Side-chain swaps in a minibinder against a zinc ribbon protein

The target is a zinc ribbon domain-containing protein from Paracoccaceae, possibly a single domain of it. Its site spans helices, strands and loops, mixing aromatic and aliphatic side chains with charged, mostly acidic ones.

Target sequence: MTDREHLYICEECGQRIYPGDKFQPAGECAFCPEHAATLADILDFWERDIADETDMACWSEWFGNIEDARAHVENLCARIANAGAEFKPLEEA

The starting binder had 63 residues and no reliably modelled binding pose: PSEKRREKVKEIVRRLAPAILRVFGGFLSPPDIQIVIRHRLRKRGYDLSHREVFEILKEVLSQ

Here is the predicted structure of the unmutated complex.
């Protein structure tokens, strides 16, 4: 389609990002839509840690009680819904 | 762990940490940021502890 040089490379996979492509802006860098930064890894960690009934769980090192840890998980869920919608077309420079 | 390897890790963190903060508006807590950075470094072949990542992140984000 385009024969122009790319404007960005995805920080995760190195995929070239050309004018007209959607991307997640990230300061001087970019992520392609497949590798957009997400809160999913953070959510997965805390969900597993909170469910761990052993003394191996670390949520209590960071939160004062389990209700605060659960509230953090709820906040992450809400933010994941918002973060997944933030793609922009890359304009020609 | 060579100085060259640590500088490569620091360079990666310098690029990724501000980008992650800009995506999420700076609302991540310190352990959240460490988790994301550590996972991304692991994908690039760098297996660092939470403490090691925290120290590098603190260096990169210092004012």
């Amino acid at each position: 389609m385009t024969d122009r040089e790319h404007l960005y490379i995805c920080e995760e996979c190195g995929q070239r990002i050309y004018p007209g492509d959607k991307f997640q802006p990230a300061g001087e860098c970019a992520f392609c839509p497949e590798h957009a930064a997400t809160l999913a890894d953070i959510l997965d960690f805390w969900e597993r840690d909170i469910a761990d009934e052993t003394d191996m769980a670390c949520w209590s090192e960071w939160f004062g009680n389990i209700e605060d840890a659960r509230a953090h998980v709820e906040n992450l869920c809400a933010r994941i819904a918002n973060a997944g919608a933030e793609f922009k077309p890359l304009e020609e420079a | 762990p060579s100085e060259k390897r640590r500088e490569k890790v620091k360079e990666i963190v310098r690029r990724l940490a501000p980008a992650i903060l800009r995506v999420f508006g700076g609302f991540l807590s310190p352990p959240d940021i460490q988790i994301v950075i550590r996972h991304r470094l692991r994908k690039r072949g760098y297996d660092l502890s939470h403490r090691e990542v925290f120290e590098i992140l603190k260096e990169v984000l210092s004012q």

Every structure, gain, loss and tie here was computed, not measured. All swaps were in the binder, and each mutant was built on and compared with the current lead, initially the starting design.

1. Phe24 to Ala and Asp32 to Ala versus the current lead was a tie in predicted binding. Removing a ring from helix 1 and a charge from helix 2 left the pose uncertain, and neither swap was kept.

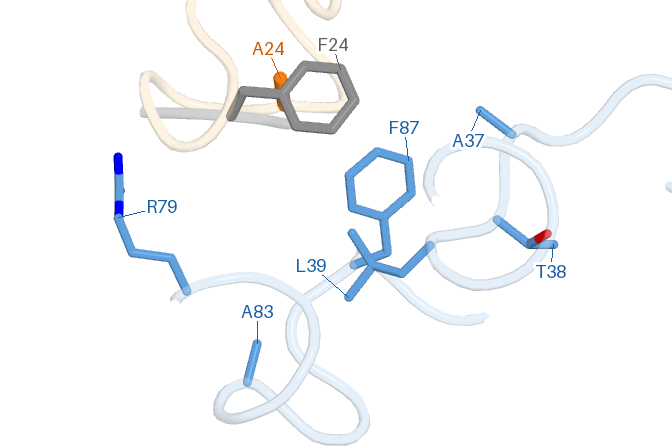
Phe24 to Ala near target Leu39 and Phe87, with the old side chain gray, the new one orange and target residues blue, as in every close-up. These views use one predicted model apiece and draw its polar contacts as dashes; the text goes by what most predictions agree on, which may be fewer bonds.

2. The predicted effect of Asp32 to Met and Arg40 to Thr was that binding got weaker. Both removed charges from helix 2, but without a dependable pose the cause was unclear.

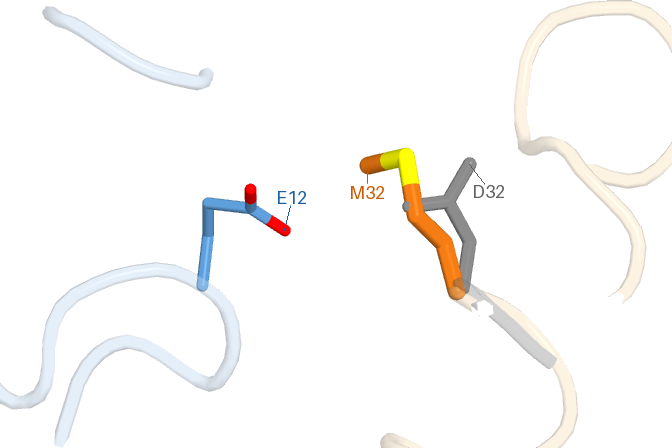
Asp32 to Met, with target Glu12.

3. Swapping Ala19 to Ile, Val23 to Ile, Phe27 to Leu and Arg40 to Thr roughly preserved predicted binding. A pose did emerge: Ile23 rested against target Gln24, while Leu27 touched target Phe87 and made a backbone hydrogen bond to target Arg79. Ile19 and Thr40 found no steady partner, and the lead stayed.

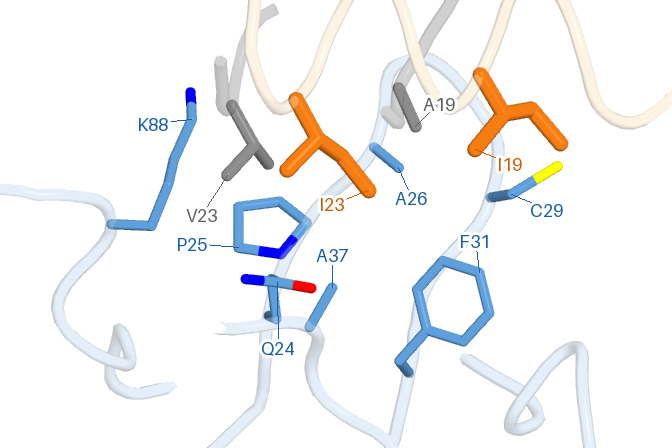
Val23 to Ile and Ala19 to Ile, with target Gln24, Cys29 and Phe31.

4. Binding-wise, the mutant with Gln34 to Lys and Arg40 to Asn was predicted to be impaired. The swaps moved a positive charge along helix 2, but no trustworthy pose explained the loss.

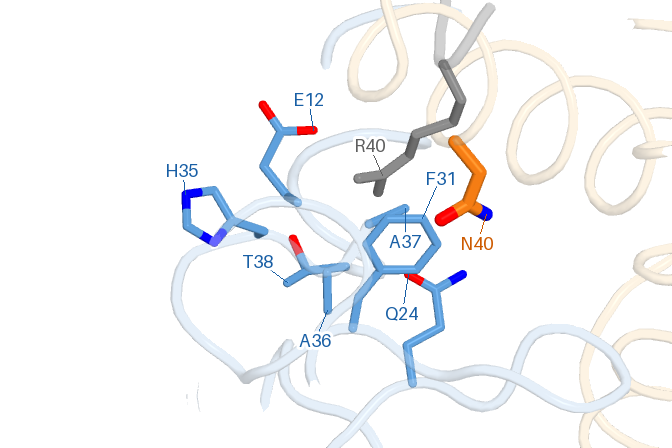
Arg40 to Asn, with target Glu12 and His35.

5. Phe24 to Leu, Phe27 to Met, His39 to Asn and Lys43 to Ala came out about level with the current lead in computed binding. Trimming these large side chains did not settle the pose, and the swaps were dropped.

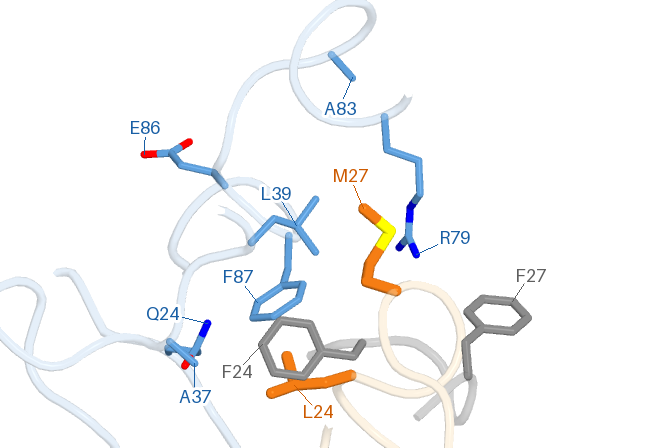
Phe24 to Leu and Phe27 to Met, with target Leu39, Arg79 and Phe87.

6. The effect of Arg15 to Glu and Leu16 to Phe was weaker predicted binding. A new negative charge in helix 1 might have suited this acidic target poorly, but there was no reliable pose to check.

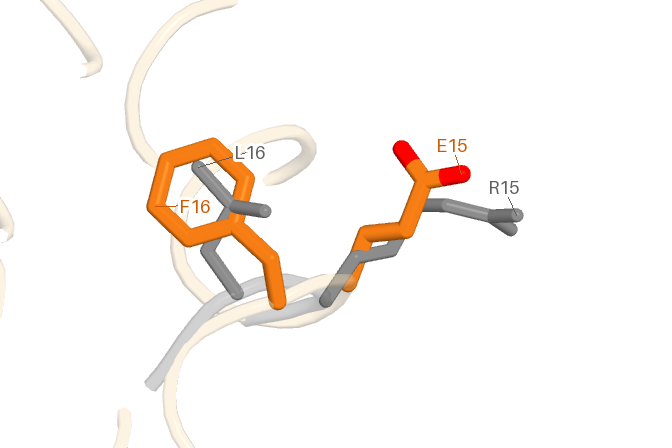
Arg15 to Glu and Leu16 to Phe, with no target residue close enough to draw.

7. Leu16 to Val with Arg22 to Met weakened predicted binding. Helix 1 lost some bulk and a positive charge, but the pose stayed unresolved and neither swap could be singled out.

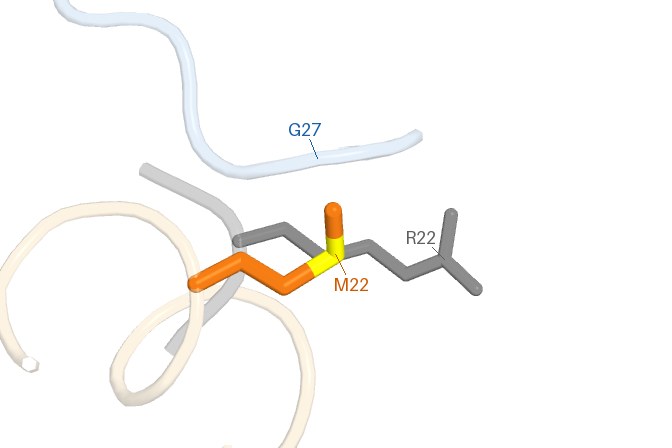
Arg22 to Met, with target Gly27.

8. With Leu28 to Trp alone, modelled binding improved. The binder now took a defined pose, with this loop tryptophan against target Ala37 and Ile42. Its broad ring plausibly helped seat the loop on that nonpolar patch. This became the current lead.

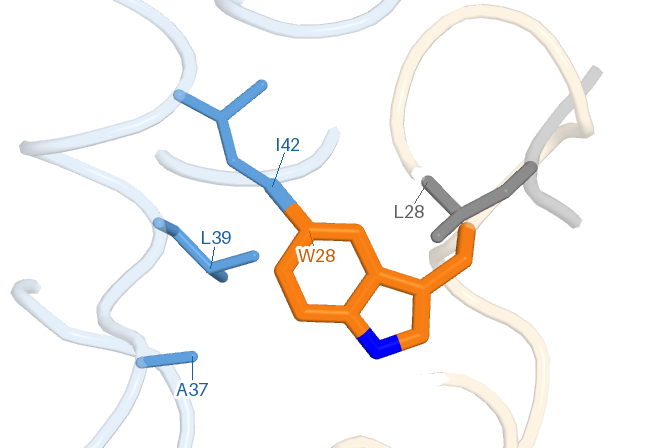
Leu28 to Trp, with target Ala37, Leu39 and Ile42.

9. Gln34 to Ser and Phe54 to Lys had the predicted advantage over the current lead. In helix 2, Ser34 kept glutamine's hydrogen bond to target Trp62 and also packed against it. In helix 3, Lys54 lay along target Glu61 and Trp62 as phenylalanine had, adding a hydrogen bond to the Glu61 backbone. Lysine's greasy stem and charged tip probably suited that mixed surface. Binder His50 also reached target Ala57, and both swaps were carried forward.

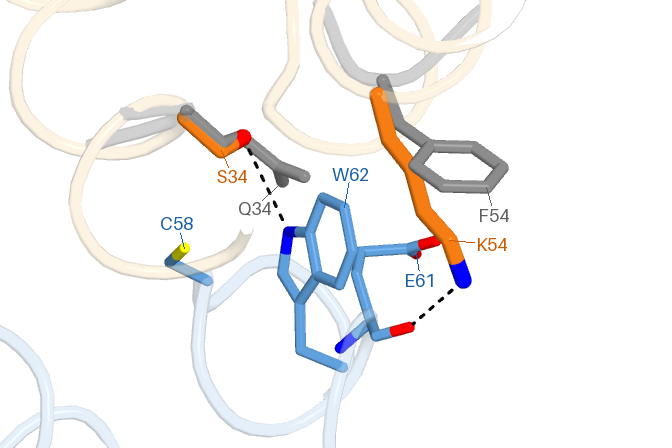
Phe54 to Lys and Gln34 to Ser, with target Cys58, Glu61 and Trp62.

10. The predicted effect of Ile35 to Leu was that binding got much weaker. In helix 2, isoleucine had nestled against target Phe45, Trp46 and Asp49; with leucine, the pose became unreliable. The two are isomers, so branching probably mattered more than greasiness here.

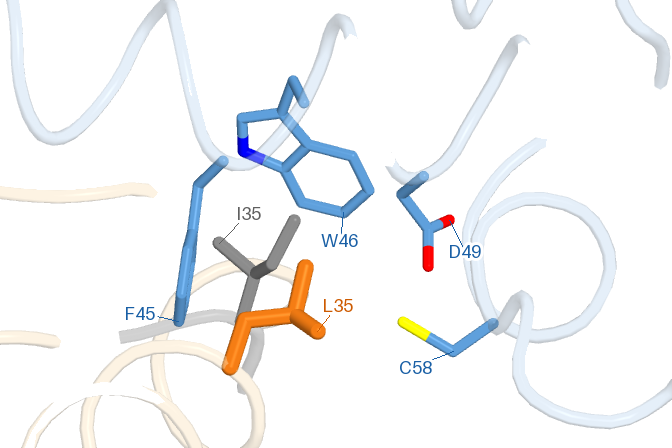
Ile35 to Leu, with target Phe45, Trp46 and Asp49.

11. Pro1 to Met, Pro18 to Lys, Val23 to Ile and Trp28 back to Leu greatly strengthened predicted binding. Ile23 kept valine's contacts with target Gln24, Ala26 and Phe31 and reached target Lys88. Leu28 still touched target Ile42, so tryptophan was dispensable here. Met1 and Lys18 had no steady contacts, though removing a proline may have regularized helix 1. Along that helix, Arg15 traded a hydrogen bond to target Glu11's backbone for a salt bridge, Arg15 and Ala19 met target Cys29, and Leu16 left target Glu11 and Glu12. All four swaps were kept, their separate effects unknown.

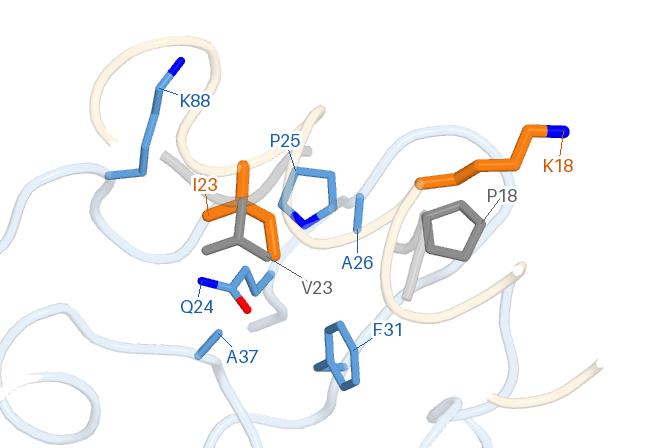
Val23 to Ile and Pro18 to Lys, with target Gln24, Ala26, Phe31 and Lys88.

12. Binding-wise, the mutant with Val36 to Glu and Arg40 to Ser was predicted to be badly impaired. Val36 had sat against target Ile42, while Arg40 had formed a salt bridge with target Glu12 and a hydrogen bond to target His35's backbone. The mutant lost its defined pose. Putting a charge on a nonpolar patch or removing arginine's polar contacts could each have been responsible.

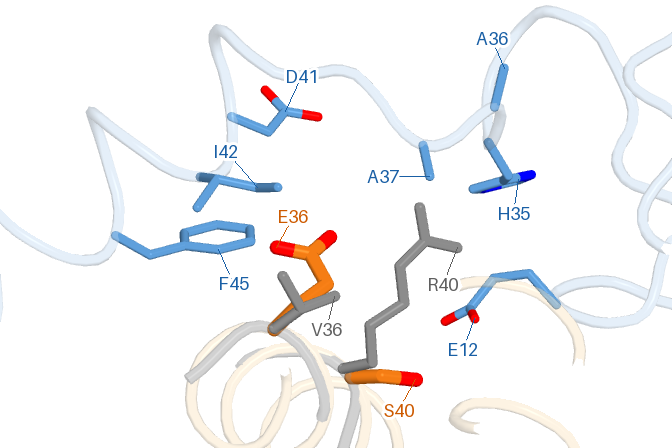
Val36 to Glu and Arg40 to Ser, with target Glu12, His35 and Ile42.

13. Arg40 to Glu and Lys43 to Glu lost to the current lead in predicted binding. Arg40's contacts and Lys43's hydrogen bond to target His35 gave way to negative charges beside target Glu12, which probably repelled them. Binder Arg38 and His39 also lost polar contacts with target Asp49. New salt bridges from binder Arg14 and Arg15 to target Glu28 apparently did not compensate.

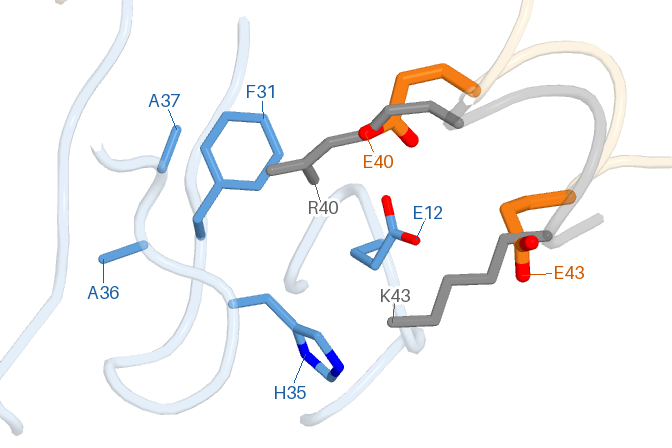
Arg40 to Glu and Lys43 to Glu, with target Glu12 and His35.

14. With Phe27 to Val and Leu28 to Glu, binding was expected to be about the same. Phe27 had touched target Leu39, Arg79, Ile80, Ala83 and Phe87, whereas Val27 made no lasting contact. Glu28 left target Ile42 for a salt bridge with target Arg79, perhaps offsetting the lost loop packing. The lead stayed.

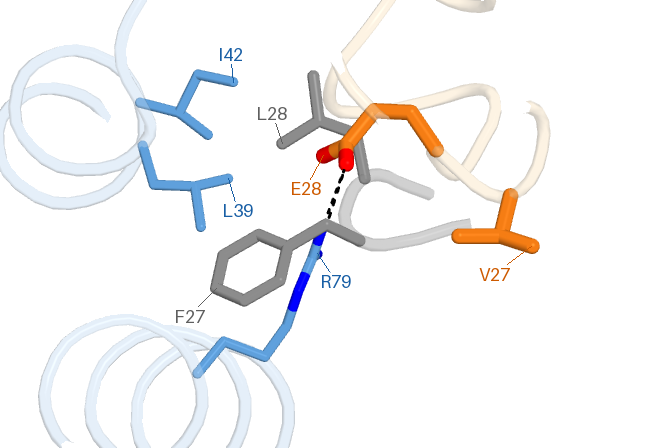
Phe27 to Val and Leu28 to Glu, with target Leu39, Ile42 and Arg79.

15. Phe27 to Ile with Lys43 to Glu strengthened predicted binding. Ile27 kept the backbone hydrogen bond to target Arg79 and the contact with target Ala83, but shed the ring's other packing. Glu43 again gave up target His35 and sat near target Glu12, this time with Arg40 retained. Elsewhere, binder Val36 gained target Phe45 and Ser34 regained its hydrogen bond to target Trp62, while Arg38 lost its salt bridges. These contacts did not clearly explain the gain. Both swaps were kept.

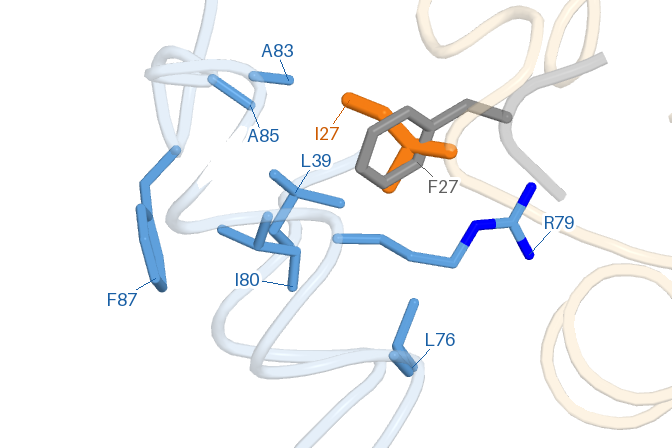
Phe27 to Ile, with target Leu39, Arg79, Ala83 and Phe87.

16. The mutant with Arg22 to Tyr, Glu43 back to Lys, His50 to Tyr and Lys54 to Pro was far worse in predicted binding. Tyr22 added target Pro25 to arginine's contacts, and Lys43 only grazed target Glu12 and His35. Tyr50 moved from target Ala57 and Cys58 to target Met56 and Glu61. Pro54 kept its packing but lost lysine's salt bridge and hydrogen bond to target Glu61, and may have distorted helix 3. That made it a plausible but unproven culprit.

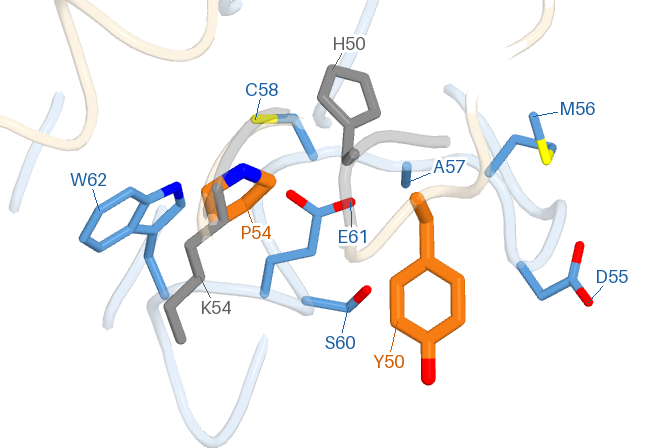
His50 to Tyr and Lys54 to Pro, with target Ala57, Cys58, Glu61 and Trp62.

Mutant 15 was the overall best, with a confidently modelled interface and far stronger predicted binding than the start. It carried Met1, Lys18, Ile23, Ile27, Ser34, Glu43 and Lys54: MSEKRREKVKEIVRRLAKAILRIFGGILSPPDISIVIRHRLRERGYDLSHREVKEILKEVLSQ

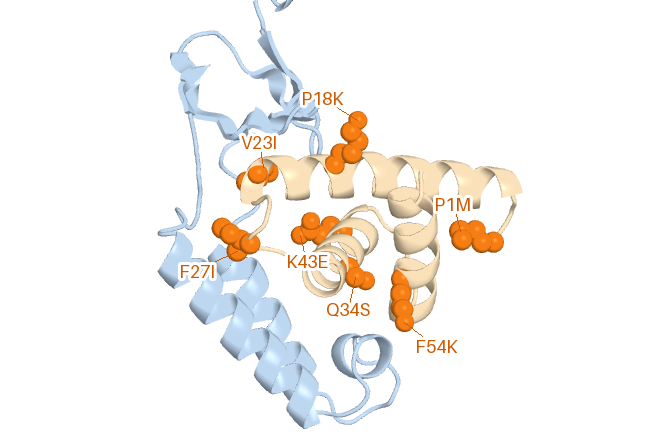
The final complex, with the target pale blue, the binder pale orange and side chains that differ from the start as orange spheres.

The predictions favor a nonpolar center on binder helix 2: Ile35 against target Phe45 and Trp46, Val36 against target Ile42 and Phe45, and a small polar Ser34 at target Trp62. On helix 1, they favor hydrophobic Ile23 on target Phe31. The loop was more tolerant, with Ile27 bonding through its backbone to target Arg79 and leucine sufficing at 28.

Around that center, they favor positive binder side chains facing target glutamates: Arg15 at Glu11, Lys18 at Glu28, Arg40 and Arg44 at Glu12, and Arg51 and Lys54 at Glu61. Glu43 was a tolerated exception. The clearest thing to avoid is leucine at 35. Replacing Arg40, adding an acid at 36 and placing proline at 54 also look unfavorable, though each was tried only alongside other swaps.